Mutating a minibinder against a bacterial PTS EIIA domain

The target is a bacterial PTS EIIA type-2 domain-containing protein: MELSEFISPQLTKLELSSTTKLDAIKELIDMLDTAGYLTDADAFLKSVLEREKVGSTGIGKGIAIPHSRTSTVREVVVAIGRSSAGIEFEALDNRPVHLVFLIAAPIESGGLYLKALARLSRLLRYQEFRTELMEAESVDEIIKIISAEEK

The starting minibinder is: SESELKREEFREIARVALRIIREIAEANPPNAEFKMSAVLTRVIYYYDELVEQVDEEIGEEMDEDLAEFFEEYREIVEEYRNQ

Predicted starting complex, target first:
Amino acid sequence: MELSEFISPQLTKLELSSTTKLDAIKELIDMLDTAGYLTDADAFLKSVLEREKVGSTGIGKGIAIPHSRTSTVREVVVAIGRSSAGIEFEALDNRPVHLVFLIAAPIESGGLYLKALARLSRLLRYQEFRTELMEAESVDEIIKIISAEEK
Amino acid sequence: SESELKREEFREIARVALRIIREIAEANPPNAEFKMSAVLTRVIYYYDELVEQVDEEIGEEMDEDLAEFFEEYREIVEEYRNQ
Repeated sequence: MELSEFISPQLTKLELSSTTKLDAIKELIDMLDTAGYLTDADAFLKSVLEREKVGSTGIGKGIAIPHSRTSTVREVVVAIGRSSAGIEFEALDNRPVHLVFLIAAPIESGGLYLKALARLSRLLRYQEFRTELMEAESVDEIIKIISAEEK
Repeated sequence: SESELKREEFREIARVALRIIREIAEANPPNAEFKMSAVLTRVIYYYDELVEQVDEEIGEEMDEDLAEFFEEYREIVEEYRNQ
């Protein structure tokens, strides 16, 4: 199973316009909703924010992985957003977030949700990989970079 | 070696985290799955912090340690959902 199965240019935003956690999550959820992956965008947003309240998903090194598993999601998908300016995300290392991977999953995802999260965590530990994503000039390039690292 | 000590530090963090996650699942508090997930994201944070401080060989071993943690986490959550 590859991360490329859960991502697409349609679900990738080269530059988020938002600078706060709330607005960045909303921006990505709006993108998922427009693409038809959510049956109730407001309910999904509430669920993601409730999860964030228990502990930030800003895992350090400029990365955040907001996520929720709910009945309002049609299939496992990952929405990607980049912020060159940085987002105040209350990250665990107290630094701004520059790459947001929003992971949405249905309740009956059969563990695919956790597999996607595990794959992202392992890839994102490599500084070279993070740098390539930050230097990408198009959403297609972002998808290509992620797909190429999944050997 | 210093790399091996960092790996053992991560393995201990993961062991403790799994114990806490099991306790949350058994207690079934409000928002239990969110609470378990919050412990999981802290493990990812510590992995990222520690893996940067080791040589590549130990880093690859820590990648396997993280994969094992995720599999055990999945089993706990699956069992919790089947209650």

All structures and binding effects here come from computation, not from measurement.

1. Problem: Binder L40, in helix 2, lightly brushes target L114 and L117. What does the mutation L40K do to the starting design, our first template? Solution: Predicted binding is much weaker, and the template stays. The variant cannot be placed on the target with confidence. A charge is probably hard to accommodate beside these leucines.

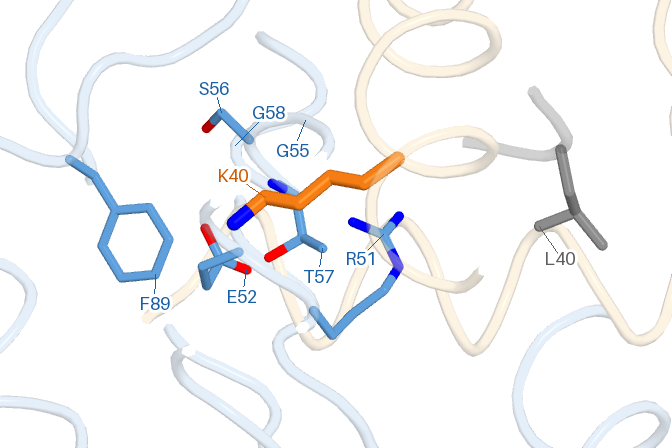
L40K, laid onto the earlier design's pose, is shown with target R51 and G55 to G58 (old side chain gray, new one orange, target residues blue). The close-ups each come from a single predicted structure, whose polar contacts are dashed; a bond that most other predictions lack is treated as absent in the text.

2. Problem: Binder A67, in helix 3, just grazes target R122. How does A67E fare? Solution: Predicted affinity increases, and A67E joins the template. The glutamate lies against R122 and forms a salt bridge with it, while binder D48 gains one with target K61. The longer, acidic side chain likely reaches a charge that alanine leaves unpaired.

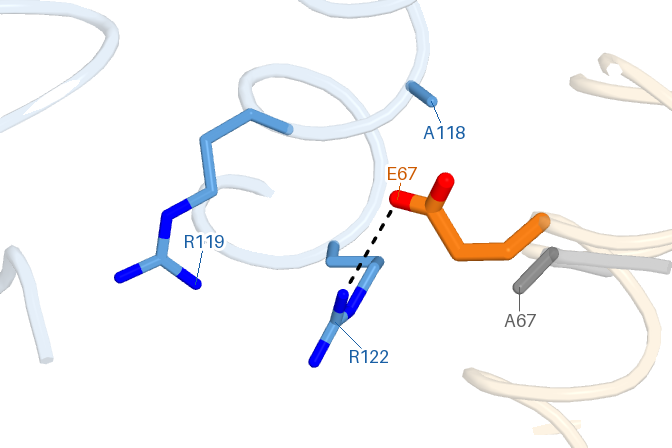
A67E is shown with target A118, R119 and R122.

3. Problem: Binder Y45, in helix 2, rests on target L92. What follows from Y45K? Solution: The variant underperforms badly in silico and is dropped. Lysine still touches L92, but the binder shifts, parting its I44 from target I59 and loosening its D48 from target K61. The broad ring may be needed to seat this helix.

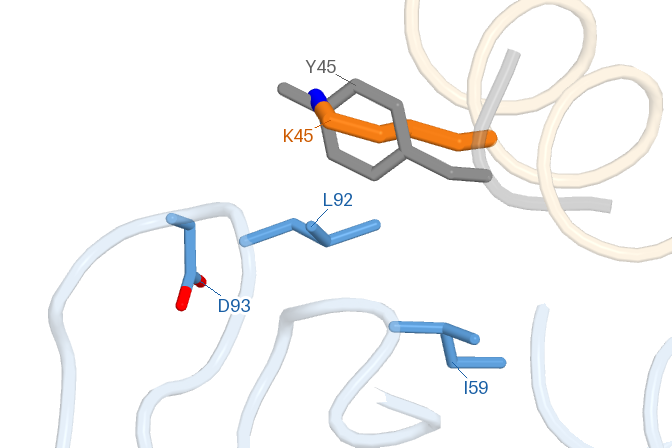
Y45K is shown with target I59, L92 and D93.

4. Problem: Binder L66, in helix 3, makes glancing contact with target S121 and R122. What is the effect of L66I? Solution: Predicted binding is weaker, so leucine stays. Isoleucine leans on R122, but the salt bridge from binder D48 to target K61 disappears. Branching close to the backbone may suit this helix less well.

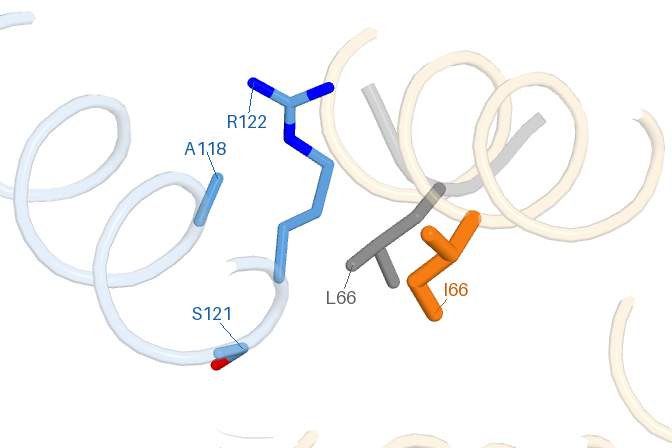
L66I is shown with target A118, S121 and R122.

5. Problem: Binder S37, in helix 2, sits against target R51 and hydrogen-bonds to it and to target H67. What happens with S37Q? Solution: Predicted affinity decreases sharply, and the template is unchanged. Glutamine keeps the contact and backbone hydrogen bond with R51 but loses the other hydrogen bonds to R51 and H67. A new salt bridge from binder E52 to target R130 does not compensate. The site seems to favor a small hydroxyl side chain.

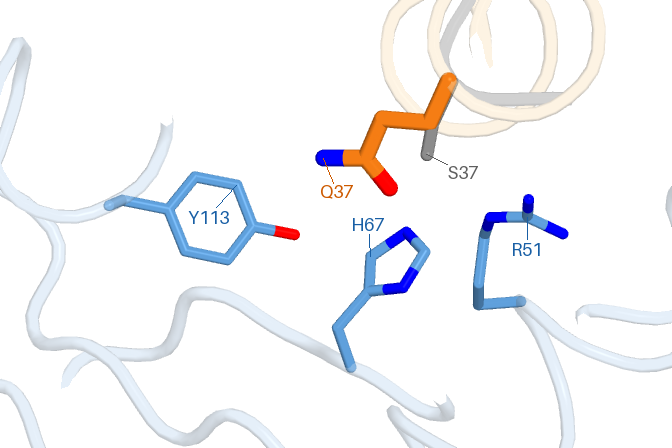
S37Q is shown with target R51, H67 and Y113.

6. Problem: Binder G59, in helix 3, is only just in contact with target R125. How does G59I compare? Solution: It is inferior by the score and is set aside. Isoleucine engages R125 no more than glycine does, and binder I44 loses touch with target I59. The added bulk may nudge the helices without adding useful contact.

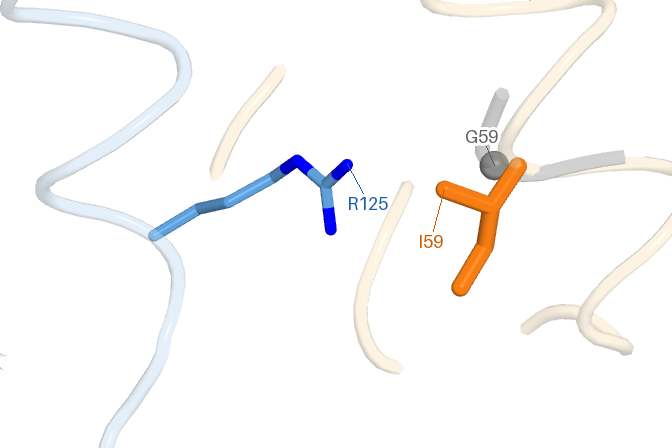
G59I is shown with target R125.

7. Problem: Binder T41, in helix 2, hydrogen-bonds to target R51. What comes of T41Q? Solution: The variant is expected to be a far weaker binder, so threonine remains. No reliable binding arrangement emerges. Glutamine can also form hydrogen bonds, but it is plausibly too long for the space beside R51.

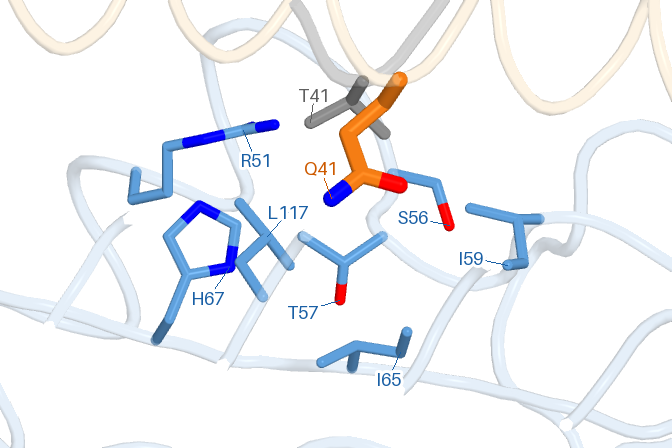
T41Q is shown with target R51, T57, I59, I65 and H67.

8. Problem: Binder K35, in helix 2, lies against target V54. What does K35V change? Solution: Predicted affinity decreases, and lysine is kept. Valine hardly reaches V54. Binder E33, L40 and T41 gain contacts, but I44 leaves target I59, and D48 loses its polar bonds with target K61. Lysine's long hydrocarbon stem probably covers V54 better than a short hydrophobic group can.

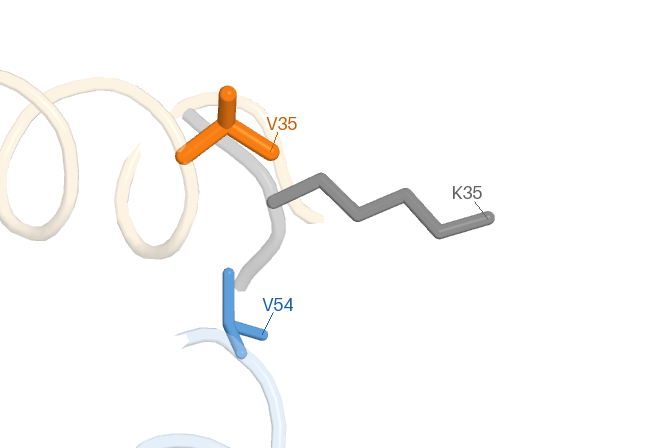
K35V is shown with target V54.

9. Problem: Binder R74, in helix 3, touches target G111 and L114. How does R74H perform? Solution: It outperforms the template in silico and replaces it. Histidine touches the same residues, so the contacts do not explain the gain. A compact, polar, mostly uncharged ring may simply suit this spot.

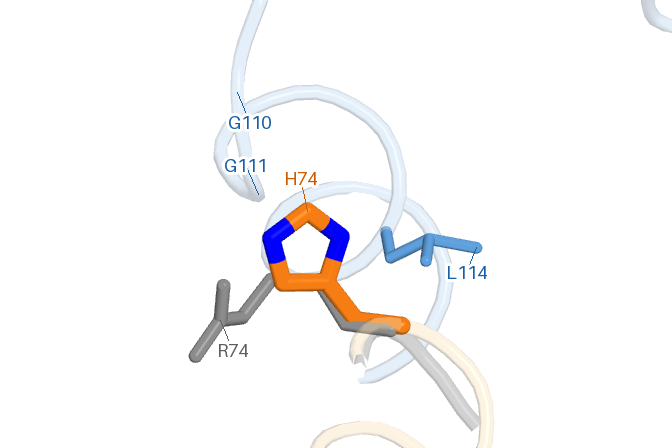
R74H is shown with target G110, G111 and L114.

10. Problem: Binder S37 still hydrogen-bonds to target R51 and H67. What is the result of S37D? Solution: Predicted binding is weaker, and serine stays. Aspartate forms a salt bridge with R51 and keeps a hydrogen bond to H67, so the contacts alone do not account for the decline. As with glutamine, a larger group may fit poorly, and partly burying a charge could add a cost.

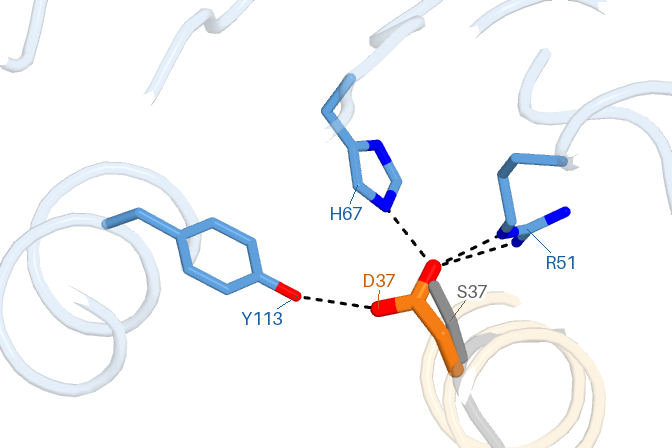
S37D is shown with target R51, H67 and Y113.

11. Problem: Binder H74 rests against target G111 and L114. Where does H74F lead? Solution: The variant is far inferior by the score and is discarded. Phenylalanine meets target K115 and A118 instead. Binder I44 separates from target I59 and L117, and the salt bridge from binder D48 to target K61 breaks. The larger, nonpolar ring apparently favors another position, disturbing helix 2 as well.

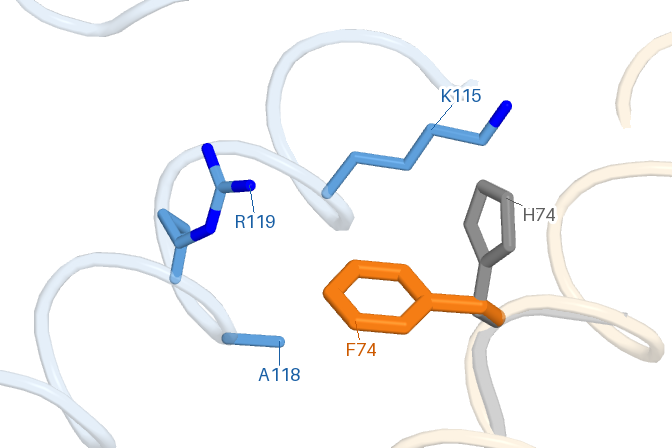
H74F is shown with target K115, A118 and R119, with the old binder laid onto the new pose.

12. Problem: With binder H74 still against target G111 and L114, what does H74I do? Solution: It underperforms in silico, so histidine remains. Isoleucine keeps those contacts and adds target K115, and binder E78 reaches target G110, but binder D48 no longer lies against target K61. Together with phenylalanine, this suggests that hydrophobicity alone is not what position 74 needs.

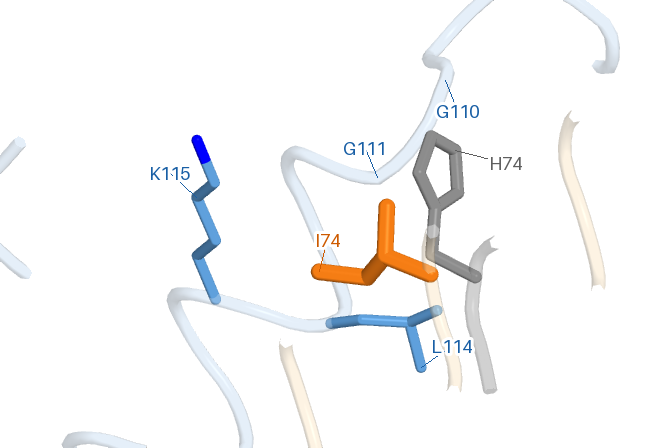
H74I is shown with target G110, G111, L114 and K115.

13. Problem: Binder V51, in helix 2, leans on target R125. How does V51N turn out? Solution: Predicted affinity falls steeply, and valine is retained. Asparagine makes no lasting contact with the target. Other contacts rearrange: binder I44 trades target L117 for S121, and binder E56 loses its hydrogen bond to target Y126. Valine likely gives the arginine's stem a nonpolar support that an amide cannot.

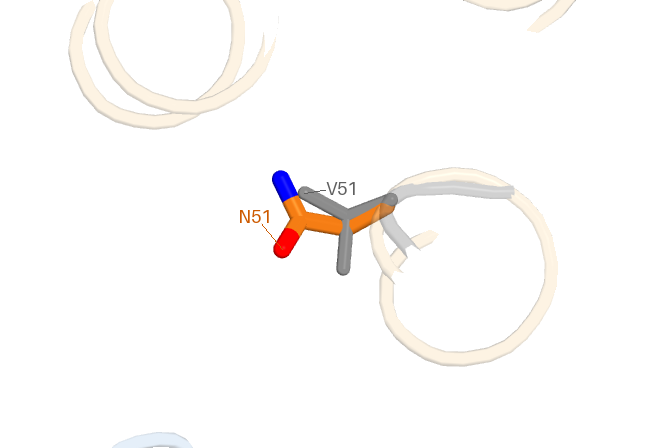
V51N is shown with the old binder laid onto the new pose and no target residue near enough to draw.

14. Problem: Binder Y45 continues to rest on target L92. What happens with Y45L? Solution: Predicted binding is much weaker, so tyrosine stays. Leucine still meets L92, yet binder I44 loses target I59 and L117, and binder E56 loses its hydrogen bond to target Y126. Lysine also keeps L92 while other contacts give way, which suggests that tyrosine's size and shape help position the interface.

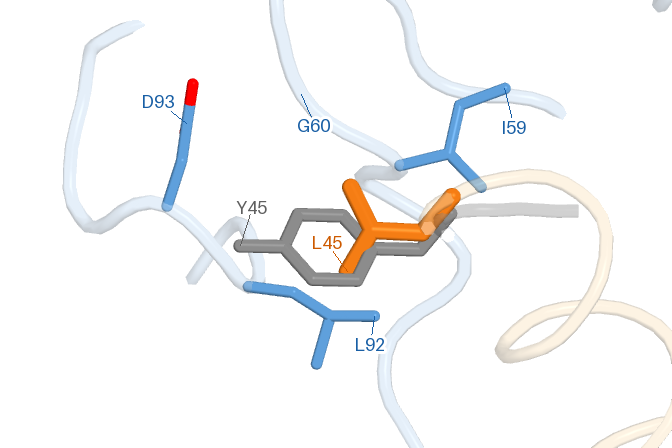
Y45L is shown with target I59, G60, L92 and D93.

15. Problem: Binder D48, in helix 2, lies against target K61, with a salt bridge and a backbone hydrogen bond to it. What is the effect of D48L? Solution: The variant is expected to be a stronger binder and becomes the template. Leucine gives up those polar bonds but nestles among target I59, K61 and R125. Binder Y45 gains target I59, and binder Y47 gains target S121 while losing its hydrogen bond to R125. Covering I59 and the stems of the basic residues is probably worth more than the salt bridge.

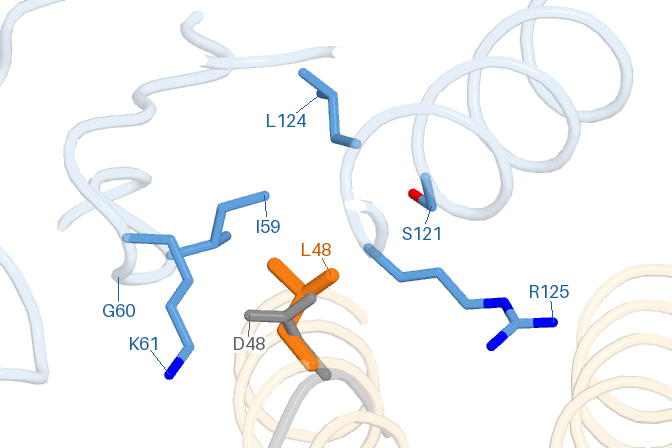
D48L is shown with target I59, G60, K61, L124 and R125.

16. Problem: Binder F70, in helix 3, covers target L114, L117 and A118. How does F70K fare? Solution: Predicted affinity decreases, and phenylalanine stays. Lysine keeps A118 and hydrogen-bonds to the backbone of L117, but loses the nonpolar contact with the leucines. A polar bond seems a poor exchange for a ring on this hydrophobic patch.

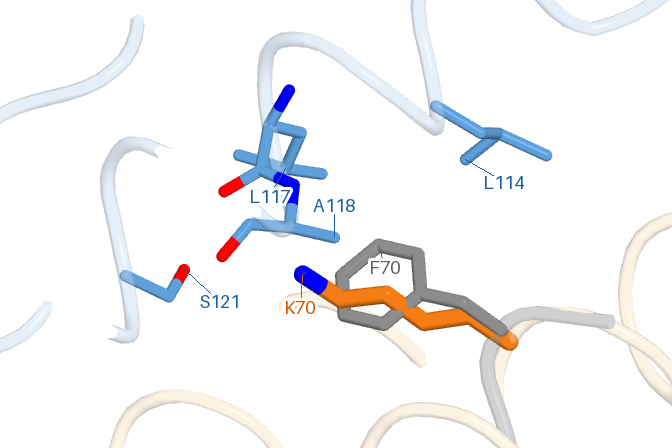
F70K is shown with target L114, L117, A118 and S121.

The best design overall carries A67E+R74H+D48L and is expected to be a much stronger binder than the start, with a confidently modelled interface: SESELKREEFREIARVALRIIREIAEANPPNAEFKMSAVLTRVIYYYLELVEQVDEEIGEEMDEDLEEFFEEYHEIVEEYRNQ

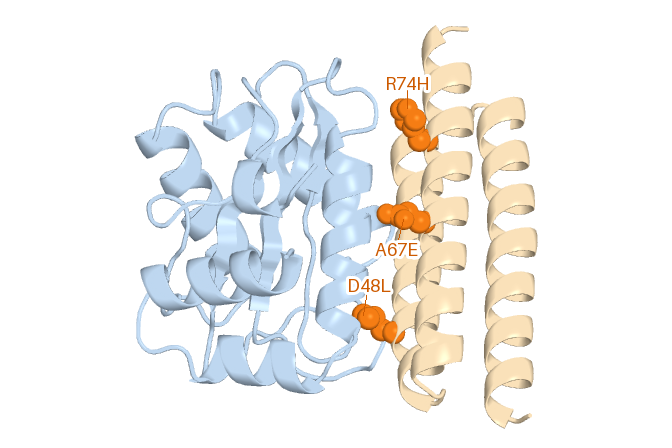
The final complex is shown with the target pale blue, the binder pale orange and the side chains that differ from the start as orange spheres.

What does this target want from a binder? The predictions favor nonpolar cover for target I59, L92, L114, L117 and A118, supplied by binder I44, Y45, L48 and F70, with aromatic rings preferred at 45 and 70. Binder L48, V51 and Y47 also lie along the target's basic side chains. Near target R51, the predictions favor small hydroxyl residues at binder positions 37 and 41. Histidine does best of the residues tried at 74, and lysine beats valine at 35.

Acidic binder residues complete the modelled interface: E67 pairs with target R122, E49 and E52 with K61, E56 and D63 with R125, and E33 and E78 with R69. Of these, only E67 is tested by mutation.

The predictions argue against lysine at binder positions 40, 45 and 70, leucine at 45, asparagine at 51, the larger side chains tried at 37, 41 and 59, isoleucine at 66, and purely hydrophobic residues at 74. A salt bridge is no guarantee of higher predicted affinity: gaining one accompanies an improvement at 67 but a decline at 37, and at 48 leucine does better without one.